Mutations of a helical minibinder against Tenascin-N

The starting design was a minibinder of 68 residues, with two helices rich in arginine and lysine, and it had no settled position on its target, a fibronectin type-III domain of human Tenascin-N. All structures and binding outcomes described here were computed, and none was measured.

The target sequence was: SPTNVVTDRVTEDTATVSWDPVQAVIDKYVVRYTSADGDTKEMAVHKDESSTVLTGLKPGEAYKVYVWAERGNQGSKKADTNALTEID

The starting design, and first incumbent, was: QQQQHQQSKLTPRQIRQIMRNLRRGVRRYRRRIKAAGGKEARRLRREMRRKVRRHLRKLRAFLAEQQQ

Here is the predicted structure of the unmutated complex.
Amino acid sequence: SPTNVVTDRVTEDTATVSWDPVQAVIDKYVVRYTSADGDTKEMAVHKDESSTVLTGLKPGEAYKVYVWAERGNQGSKKADTNALTEID
Amino acid sequence: QQQQHQQSKLTPRQIRQIMRNLRRGVRRYRRRIKAAGGKEARRLRREMRRKVRRHLRKLRAFLAEQQQ
């Protein structure tokens, strides 16, 4: 699974998520993020990337962020972190 | 295999970033308050204080969960 998942450059509606790449052969990473009120979104990230930017976030809101790798039908264990967006 | 769940913790760097961002938000409010003056300034100050309190409450909740 990805390690050292962190958020950085957090604004009121965006956040950058980064991680250390996995050592195994994979097809892609998946990032899932859920707001405190339950809205959940996912995005796929190319296997050669180790960061992405989340957009469309609600201001002043807590998010739980999960990152994992996929190969075929199999997914790695999820790593997670938190983000707290800026007030507007 | 030796796959382990990554512990969900805010790092010291993330905490510093959250505080820096909050201070920037407060500075934006302070400029608006100075520009508005009077009754509107008082309203904006109350709004700012409410948002800051809510924001810090959420941060403290994260920290409480990870320090048990």
């Amino acid at each position: 699974s990805p390690t050292n998942v962190v958020t950085d450059r957090v604004t009121e509606d965006t956040a950058t998520v980064s991680w250390d790449p996995v050592q195994a052969v994979i097809d892609k990473y998946v990032v899932r993020y859920t707001s405190a009120d339950g809205d959940t979104k996912e995005m796929a990230v190319h296997k050669d990337e180790s960061s992405t930017v989340l957009t469309g976030l609600k201001p002043g809101e807590a998010y739980k962020v999960y990152v994992w790798a996929e190969r075929g039908n199999q997914g790695s264990k999820k790593a997670d972190t938190n983000a707290l967006t800026e007030i507007d | 295999q030796q796959q382990q769940h990554q512990q969900s913790k805010l790092t010291p760097r993330q905490i510093r970033q959250i505080m820096r961002n909050l201070r920037r938000g407060v500075r934006r409010y302070r400029r608006r308050i100075k520009a508005a003056g009077g009754k509107e300034a008082r309203r904006l100050r109350r709004e700012m204080r409410r948002k800051v309190r809510r924001h810090l409450r959420k941060l403290r909740a994260f920290l409480a969960e990870q320090q048990q």

The first design changed K to R at position 58, in the binder's second helix, where the lysine had no assignable contacts. Its predicted grip on the target was looser than before. The binder still could not be placed reliably, leaving no structural explanation, and the incumbent stayed.

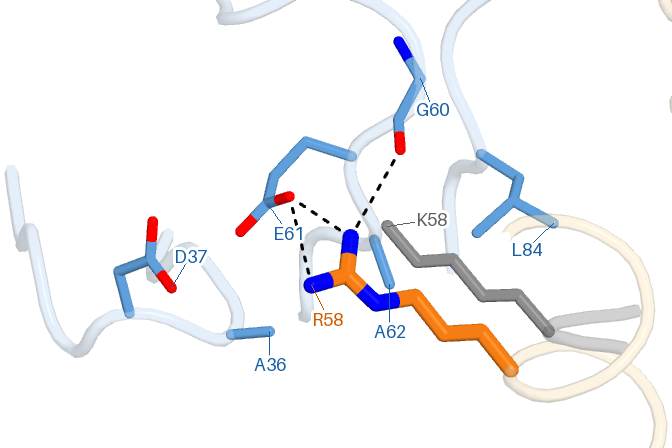
K to R at position 58, with the old side chain gray, the new one orange, and target residues including E61, A62 and L84 blue. The close-ups each come from a single predicted structure, whose polar contacts are dashed; the text goes by what most predictions agree on, which may be fewer bonds.

The next design combined R to N at position 54 with K to P at position 58, neither original residue having a defined partner. It was predicted to stick worse than the incumbent and was set aside. Its position remained uncertain. Proline may have disrupted the second helix, although its effect was not isolated.

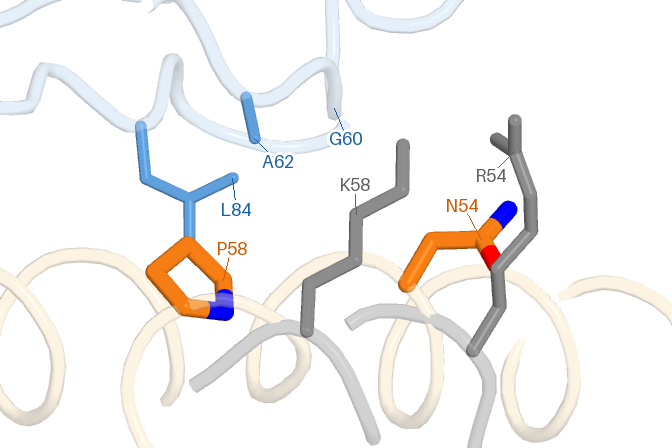
R to N at position 54 and K to P at position 58 near target G60, A62 and L84, with the old binder laid onto the new pose.

The same two residues, still without defined contacts, were then mutated R to K at position 54 and K to L at position 58. Together these improved the computed affinity, and the design became the incumbent. The binder now had a definite seat, with its K54 forming a salt bridge to target E61 and its L58 resting against target E61, A62 and L84. Leucine plausibly suited this largely nonpolar patch better than a charged residue, but neither mutation could be credited alone.

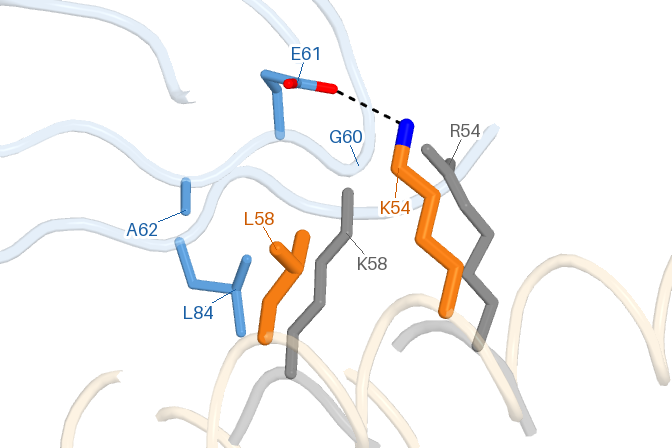
R to K at position 54 and K to L at position 58, with target G60, E61, A62 and L84.

One turn along that helix, F to E at position 62 replaced a ring that lay against target A62 and N82. Affinity was expected to fall sharply, and phenylalanine was kept. The binder lost its defined position, probably because a carboxylate could not replace the ring's packing and was costly to bury.

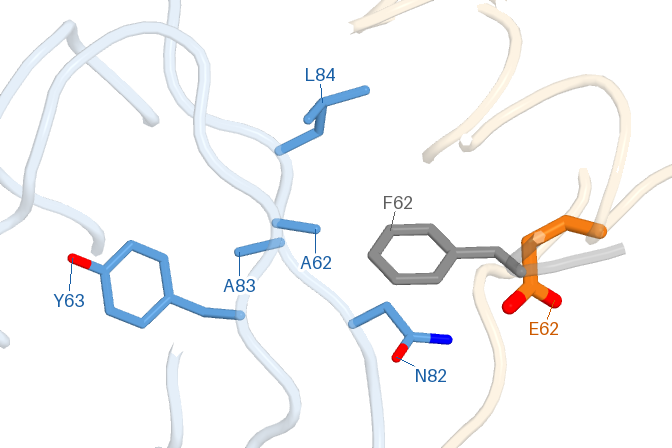
F to E at position 62, laid onto the incumbent's pose near target A62, N82 and L84.

In the first helix, G to L at position 25 added a side chain where glycine had only grazed target I87. Predicted recognition was far poorer than in the incumbent, which was retained. No reliable complex emerged, and there may have been too little room for leucine.

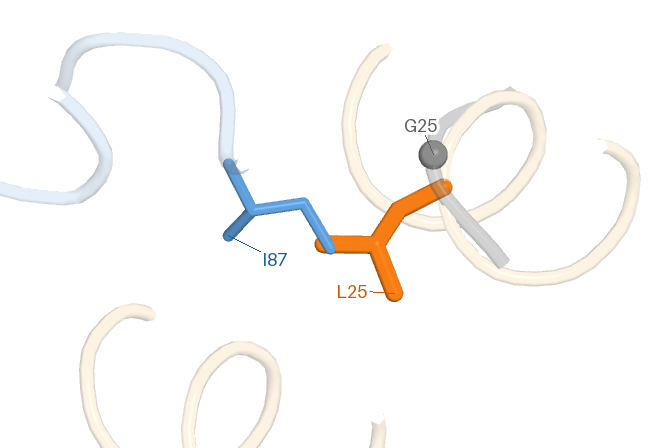
G to L at position 25, laid onto the incumbent's pose beside target I87.

Also in the first helix, I to V at position 18 shortened a side chain that pressed on target L84. The modelled grip was much looser, and the mutation was dropped. The binder's placement became uncertain, suggesting that this contact depended on the full reach of isoleucine.

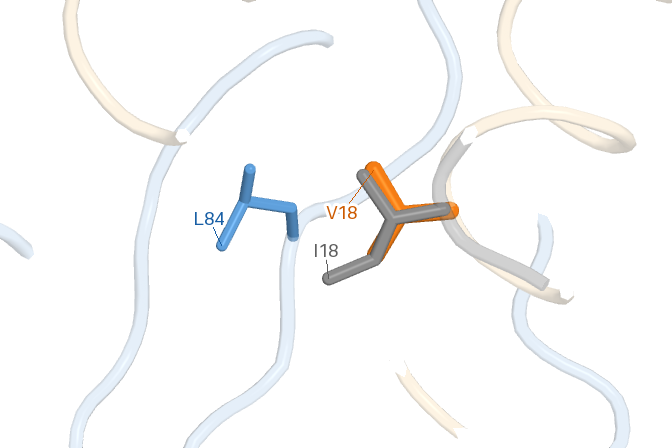
I to V at position 18, beside target L84.

Another design paired L to V at position 58 with F to Y at position 62. The leucine had covered target E61, A62 and L84, and the phenylalanine target A62 and N82. This binder was predicted to stick worse than the incumbent and was not kept. It had no dependable pose. A shorter side chain, an added hydroxyl or both could have disturbed the packing around target A62.

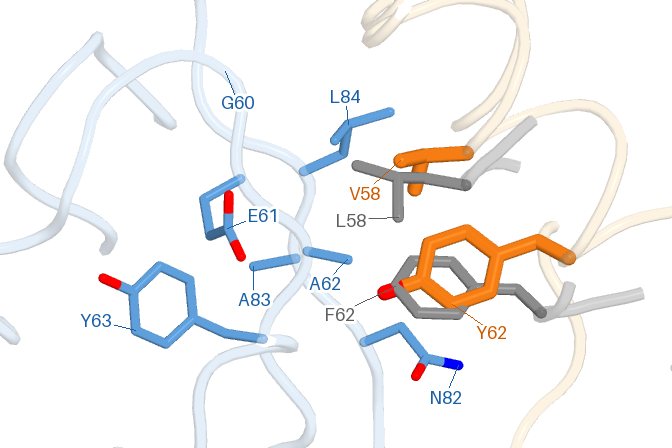
L to V at position 58 and F to Y at position 62, with target E61, A62, N82 and L84.

In the loop before the first helix, L to D at position 10 altered a residue in light contact with target N82. Computed affinity was severely compromised, so leucine stayed. The binder no longer settled on the target. So slight a contact did not explain the loss, though the new charge may have been unwelcome.

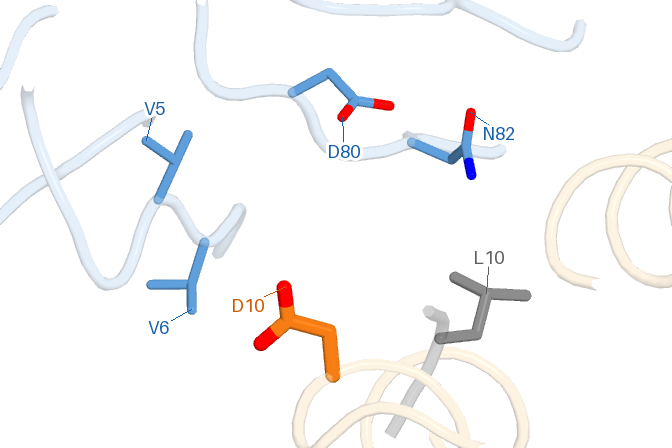
L to D at position 10, laid onto the incumbent's pose near target V6, D80 and N82.

The mutations S to D at position 8 and Y to K at position 29 came together. The loop serine had brushed target D80 and T81, while the tyrosine, in the first helix, had leaned on target I87. Affinity was expected to decrease greatly, and both were discarded. No clear pose remained. Repulsion from target D80 and loss of aromatic cover over target I87 were both plausible causes.

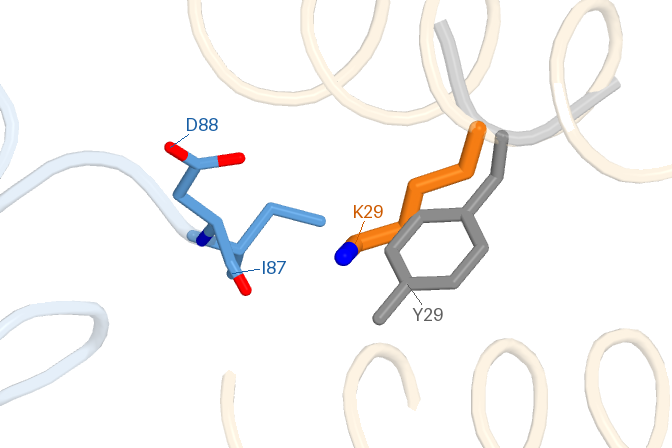
Y to K at position 29, laid onto the incumbent's pose near target I87 and D88.

With F to Q at position 62, a neutral amide replaced the ring that met target A62 and N82. Predicted recognition fell far below that of the incumbent, which stood. The variant could not be placed with confidence. Since glutamine resembled glutamate in outcome, loss of the hydrophobic ring seemed a better explanation than charge alone.

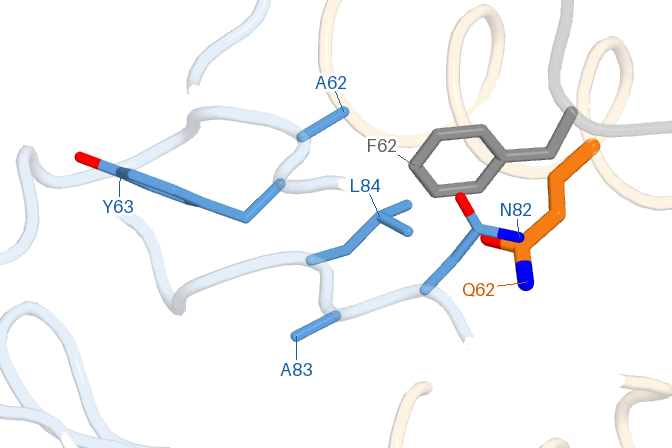
F to Q at position 62, with target A62, N82, A83 and L84.

Early in the first helix, Q to L at position 14 changed a residue that skimmed target T7, T81 and N82. The computed grip was far looser, and glutamine was retained. The binder lacked a definite seat, perhaps because leucine offered these polar neighbours no hydrogen bonding.

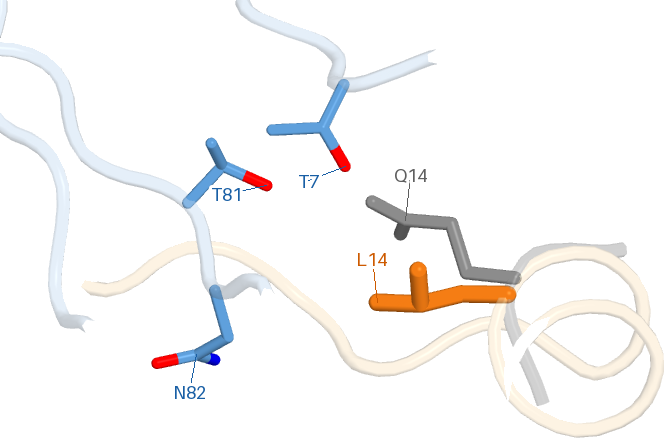
Q to L at position 14, among target T7, T81 and N82.

In the second helix, H to Q at position 55 replaced a ring lying against target L84 and I87. This binder was predicted to stick far better than the incumbent and took its place. Glutamine preserved that packing and added a hydrogen bond to the backbone of target T85, while the backbone of binder K9 gained one to target T81. The flexible amide probably reached a main-chain partner that the rigid ring could not.

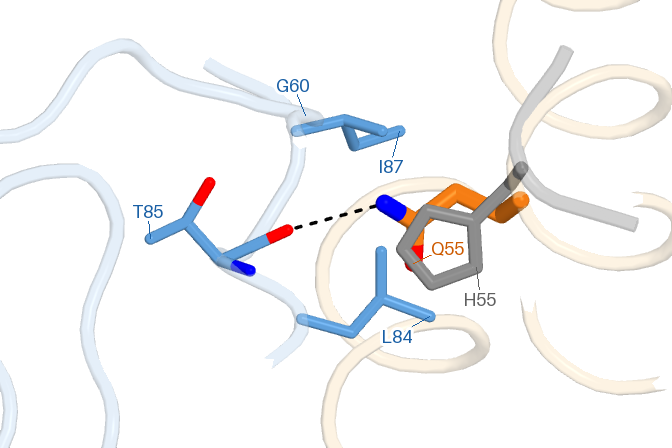
H to Q at position 55, with target L84, T85 and I87.

A turn earlier, K to V at position 51 removed a lysine that ran along target I87 and formed a salt bridge with target D88. The mutation badly compromised predicted affinity and was not carried forward. The pose became uncertain. Valine presumably lacked both the length and the charge to serve these adjacent target residues.

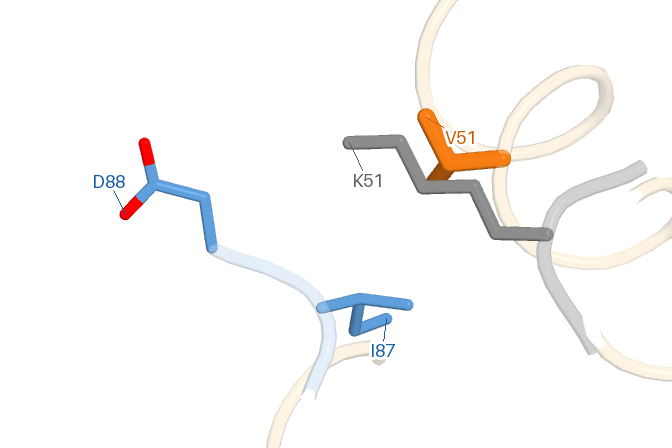
K to V at position 51, near target I87 and D88.

The mutation L to F at position 59 enlarged a second-helix residue at the fringe of target L84. Affinity was expected to increase greatly, and this design became the incumbent. Phenylalanine itself still made only glancing contact with target L84, but binder Q17 now lay against target D8 and hydrogen bonded to the backbone of target R9 and V10. The local contact did not explain the gain, and the larger ring may have acted indirectly by adjusting how the helices sat.

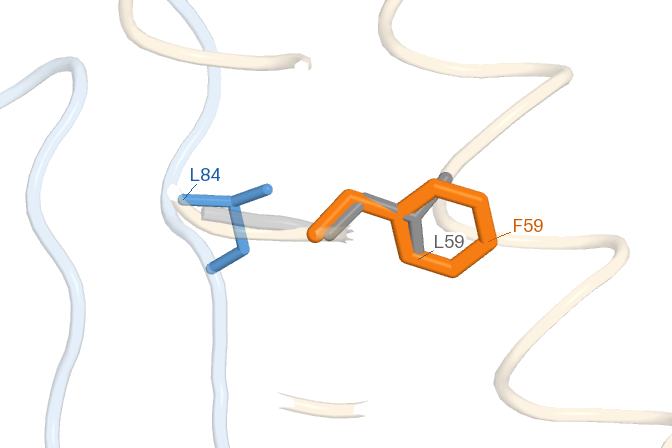
L to F at position 59, beside target L84.

In the binder's opening loop, Q to H at position 7 changed a residue that just reached target D80. Predicted recognition was about equal to that of the incumbent, which remained in place. Histidine rested on target D80 and hydrogen bonded to it, but in a loop that gain may have been offset by the cost of ordering the chain.

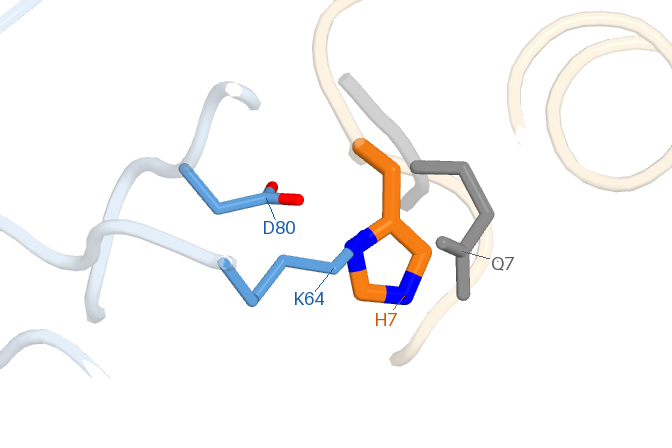
Q to H at position 7, near target K64 and D80.

The next design joined R to A at position 28 with L to V at position 58. The arginine, in the first helix, had formed a salt bridge with target E86 and a hydrogen bond to the backbone of target I87, while the leucine had met target E61, A62 and L84. The modelled grip was looser, and neither mutation was kept. Alanine made no steady contact, valine retained only target A62 and L84, and binder F62 lost its contact with target L84. Lost polar bonds, thinner packing or both could have been responsible.

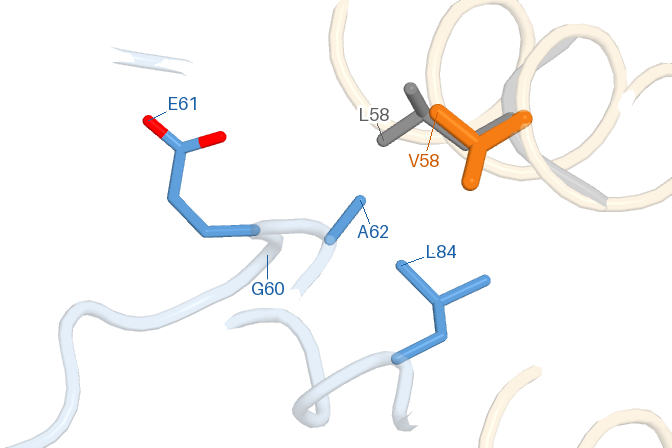
L to V at position 58, with target E61, A62 and L84.

The mutation F to D at position 62 replaced a ring that by now spanned target A62, N82, A83 and L84. The binder bearing it was predicted to stick far worse, and the incumbent stayed. No reliable pose was found. As with glutamate and glutamine, a polar side chain apparently could not substitute for the broad nonpolar face.

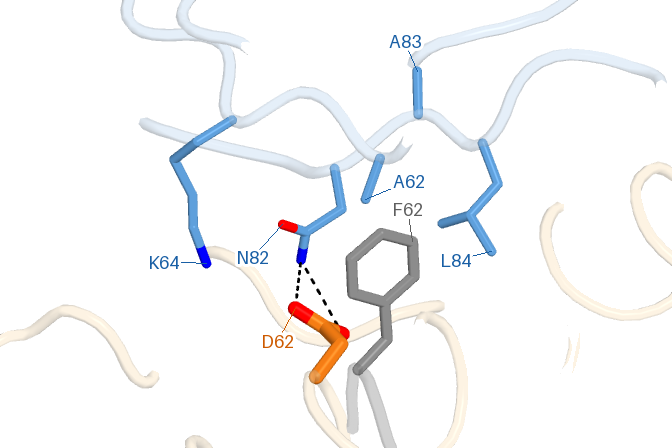
F to D at position 62, with target A62, K64, N82, A83 and L84.

Another pair was Q to Y at position 7 and K to Q at position 54. The glutamine had lightly touched target D80, and the lysine had formed the salt bridge with target E61. Computed affinity was greatly reduced, and the pair was rejected. The binder's position was unresolved. Losing the salt bridge was a plausible cause, but an effect of the bulky tyrosine could not be excluded.

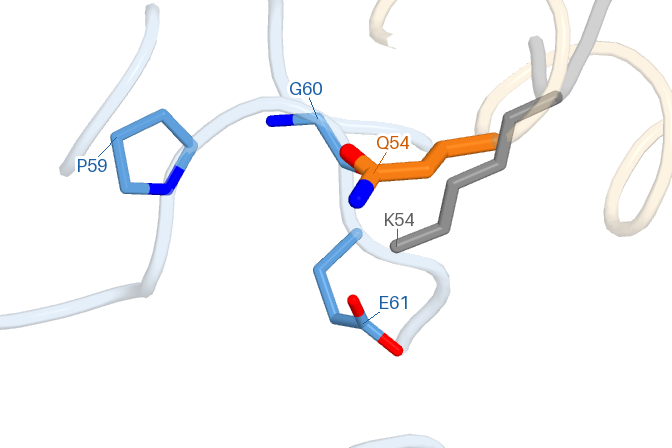
K to Q at position 54, laid onto the incumbent's pose near target P59, G60 and E61.

The mutations L to Y at position 10 and I to L at position 18 altered residues that had, respectively, brushed target N82 and pressed on target L84. Affinity was expected to drop steeply, and the incumbent was kept. The variant had no settled pose. Each position had already been sensitive to a single mutation, so either change of shape might have been responsible.

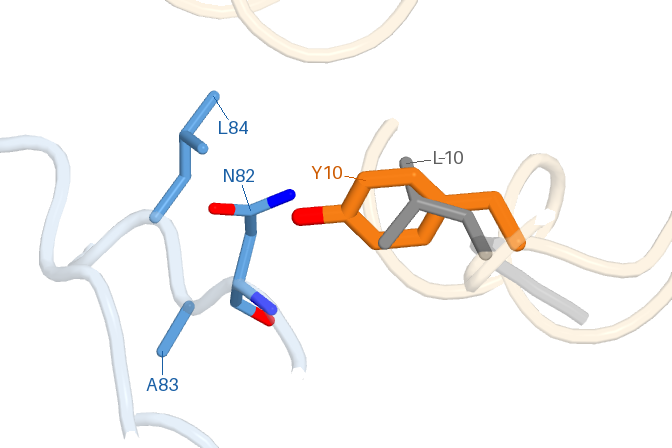
L to Y at position 10, near target N82, A83 and L84.

The best design overall carried R to K at position 54, H to Q at position 55, K to L at position 58 and L to F at position 59. It had a confidently modelled interface and was predicted to bind far better than the starting design.

Its sequence was: QQQQHQQSKLTPRQIRQIMRNLRRGVRRYRRRIKAAGGKEARRLRREMRRKVRKQLRLFRAFLAEQQQ

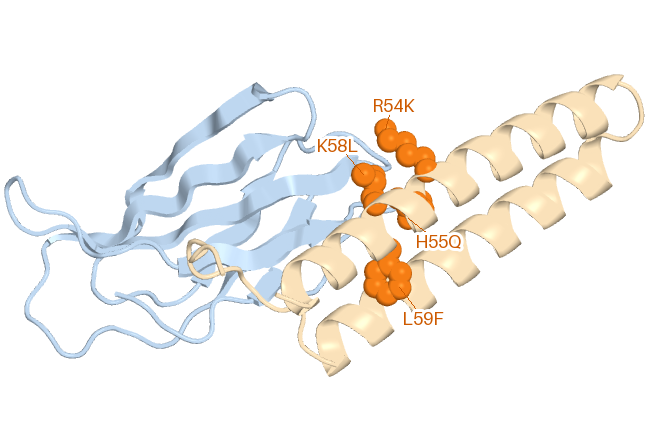
The final complex, with the target pale blue, the binder pale orange and the side chains that differ from the start as orange spheres.

Taken together, the predictions favored hydrophobic cover over target A62, L84 and I87, supplied by binder I18, Y29, L58 and F62, with F59 at the margin and Q55 combining packing with a backbone hydrogen bond. Around this centre they favored basic side chains facing the target's acids: binder R13 with target D8, binder R24 and R28 with target E86, binder K51 with target D88, and binder K54 with target E61. Binder Q14, Q17 and N21 added hydrogen bonds, and binder E65 paired with target K64, though many of these polar contacts were never tested separately. In the binder, the predictions disfavored polar replacements for F62, a shorter side chain at position 18, bulk at position 25, aspartate at position 10, and nonpolar replacements for Q14 or K51.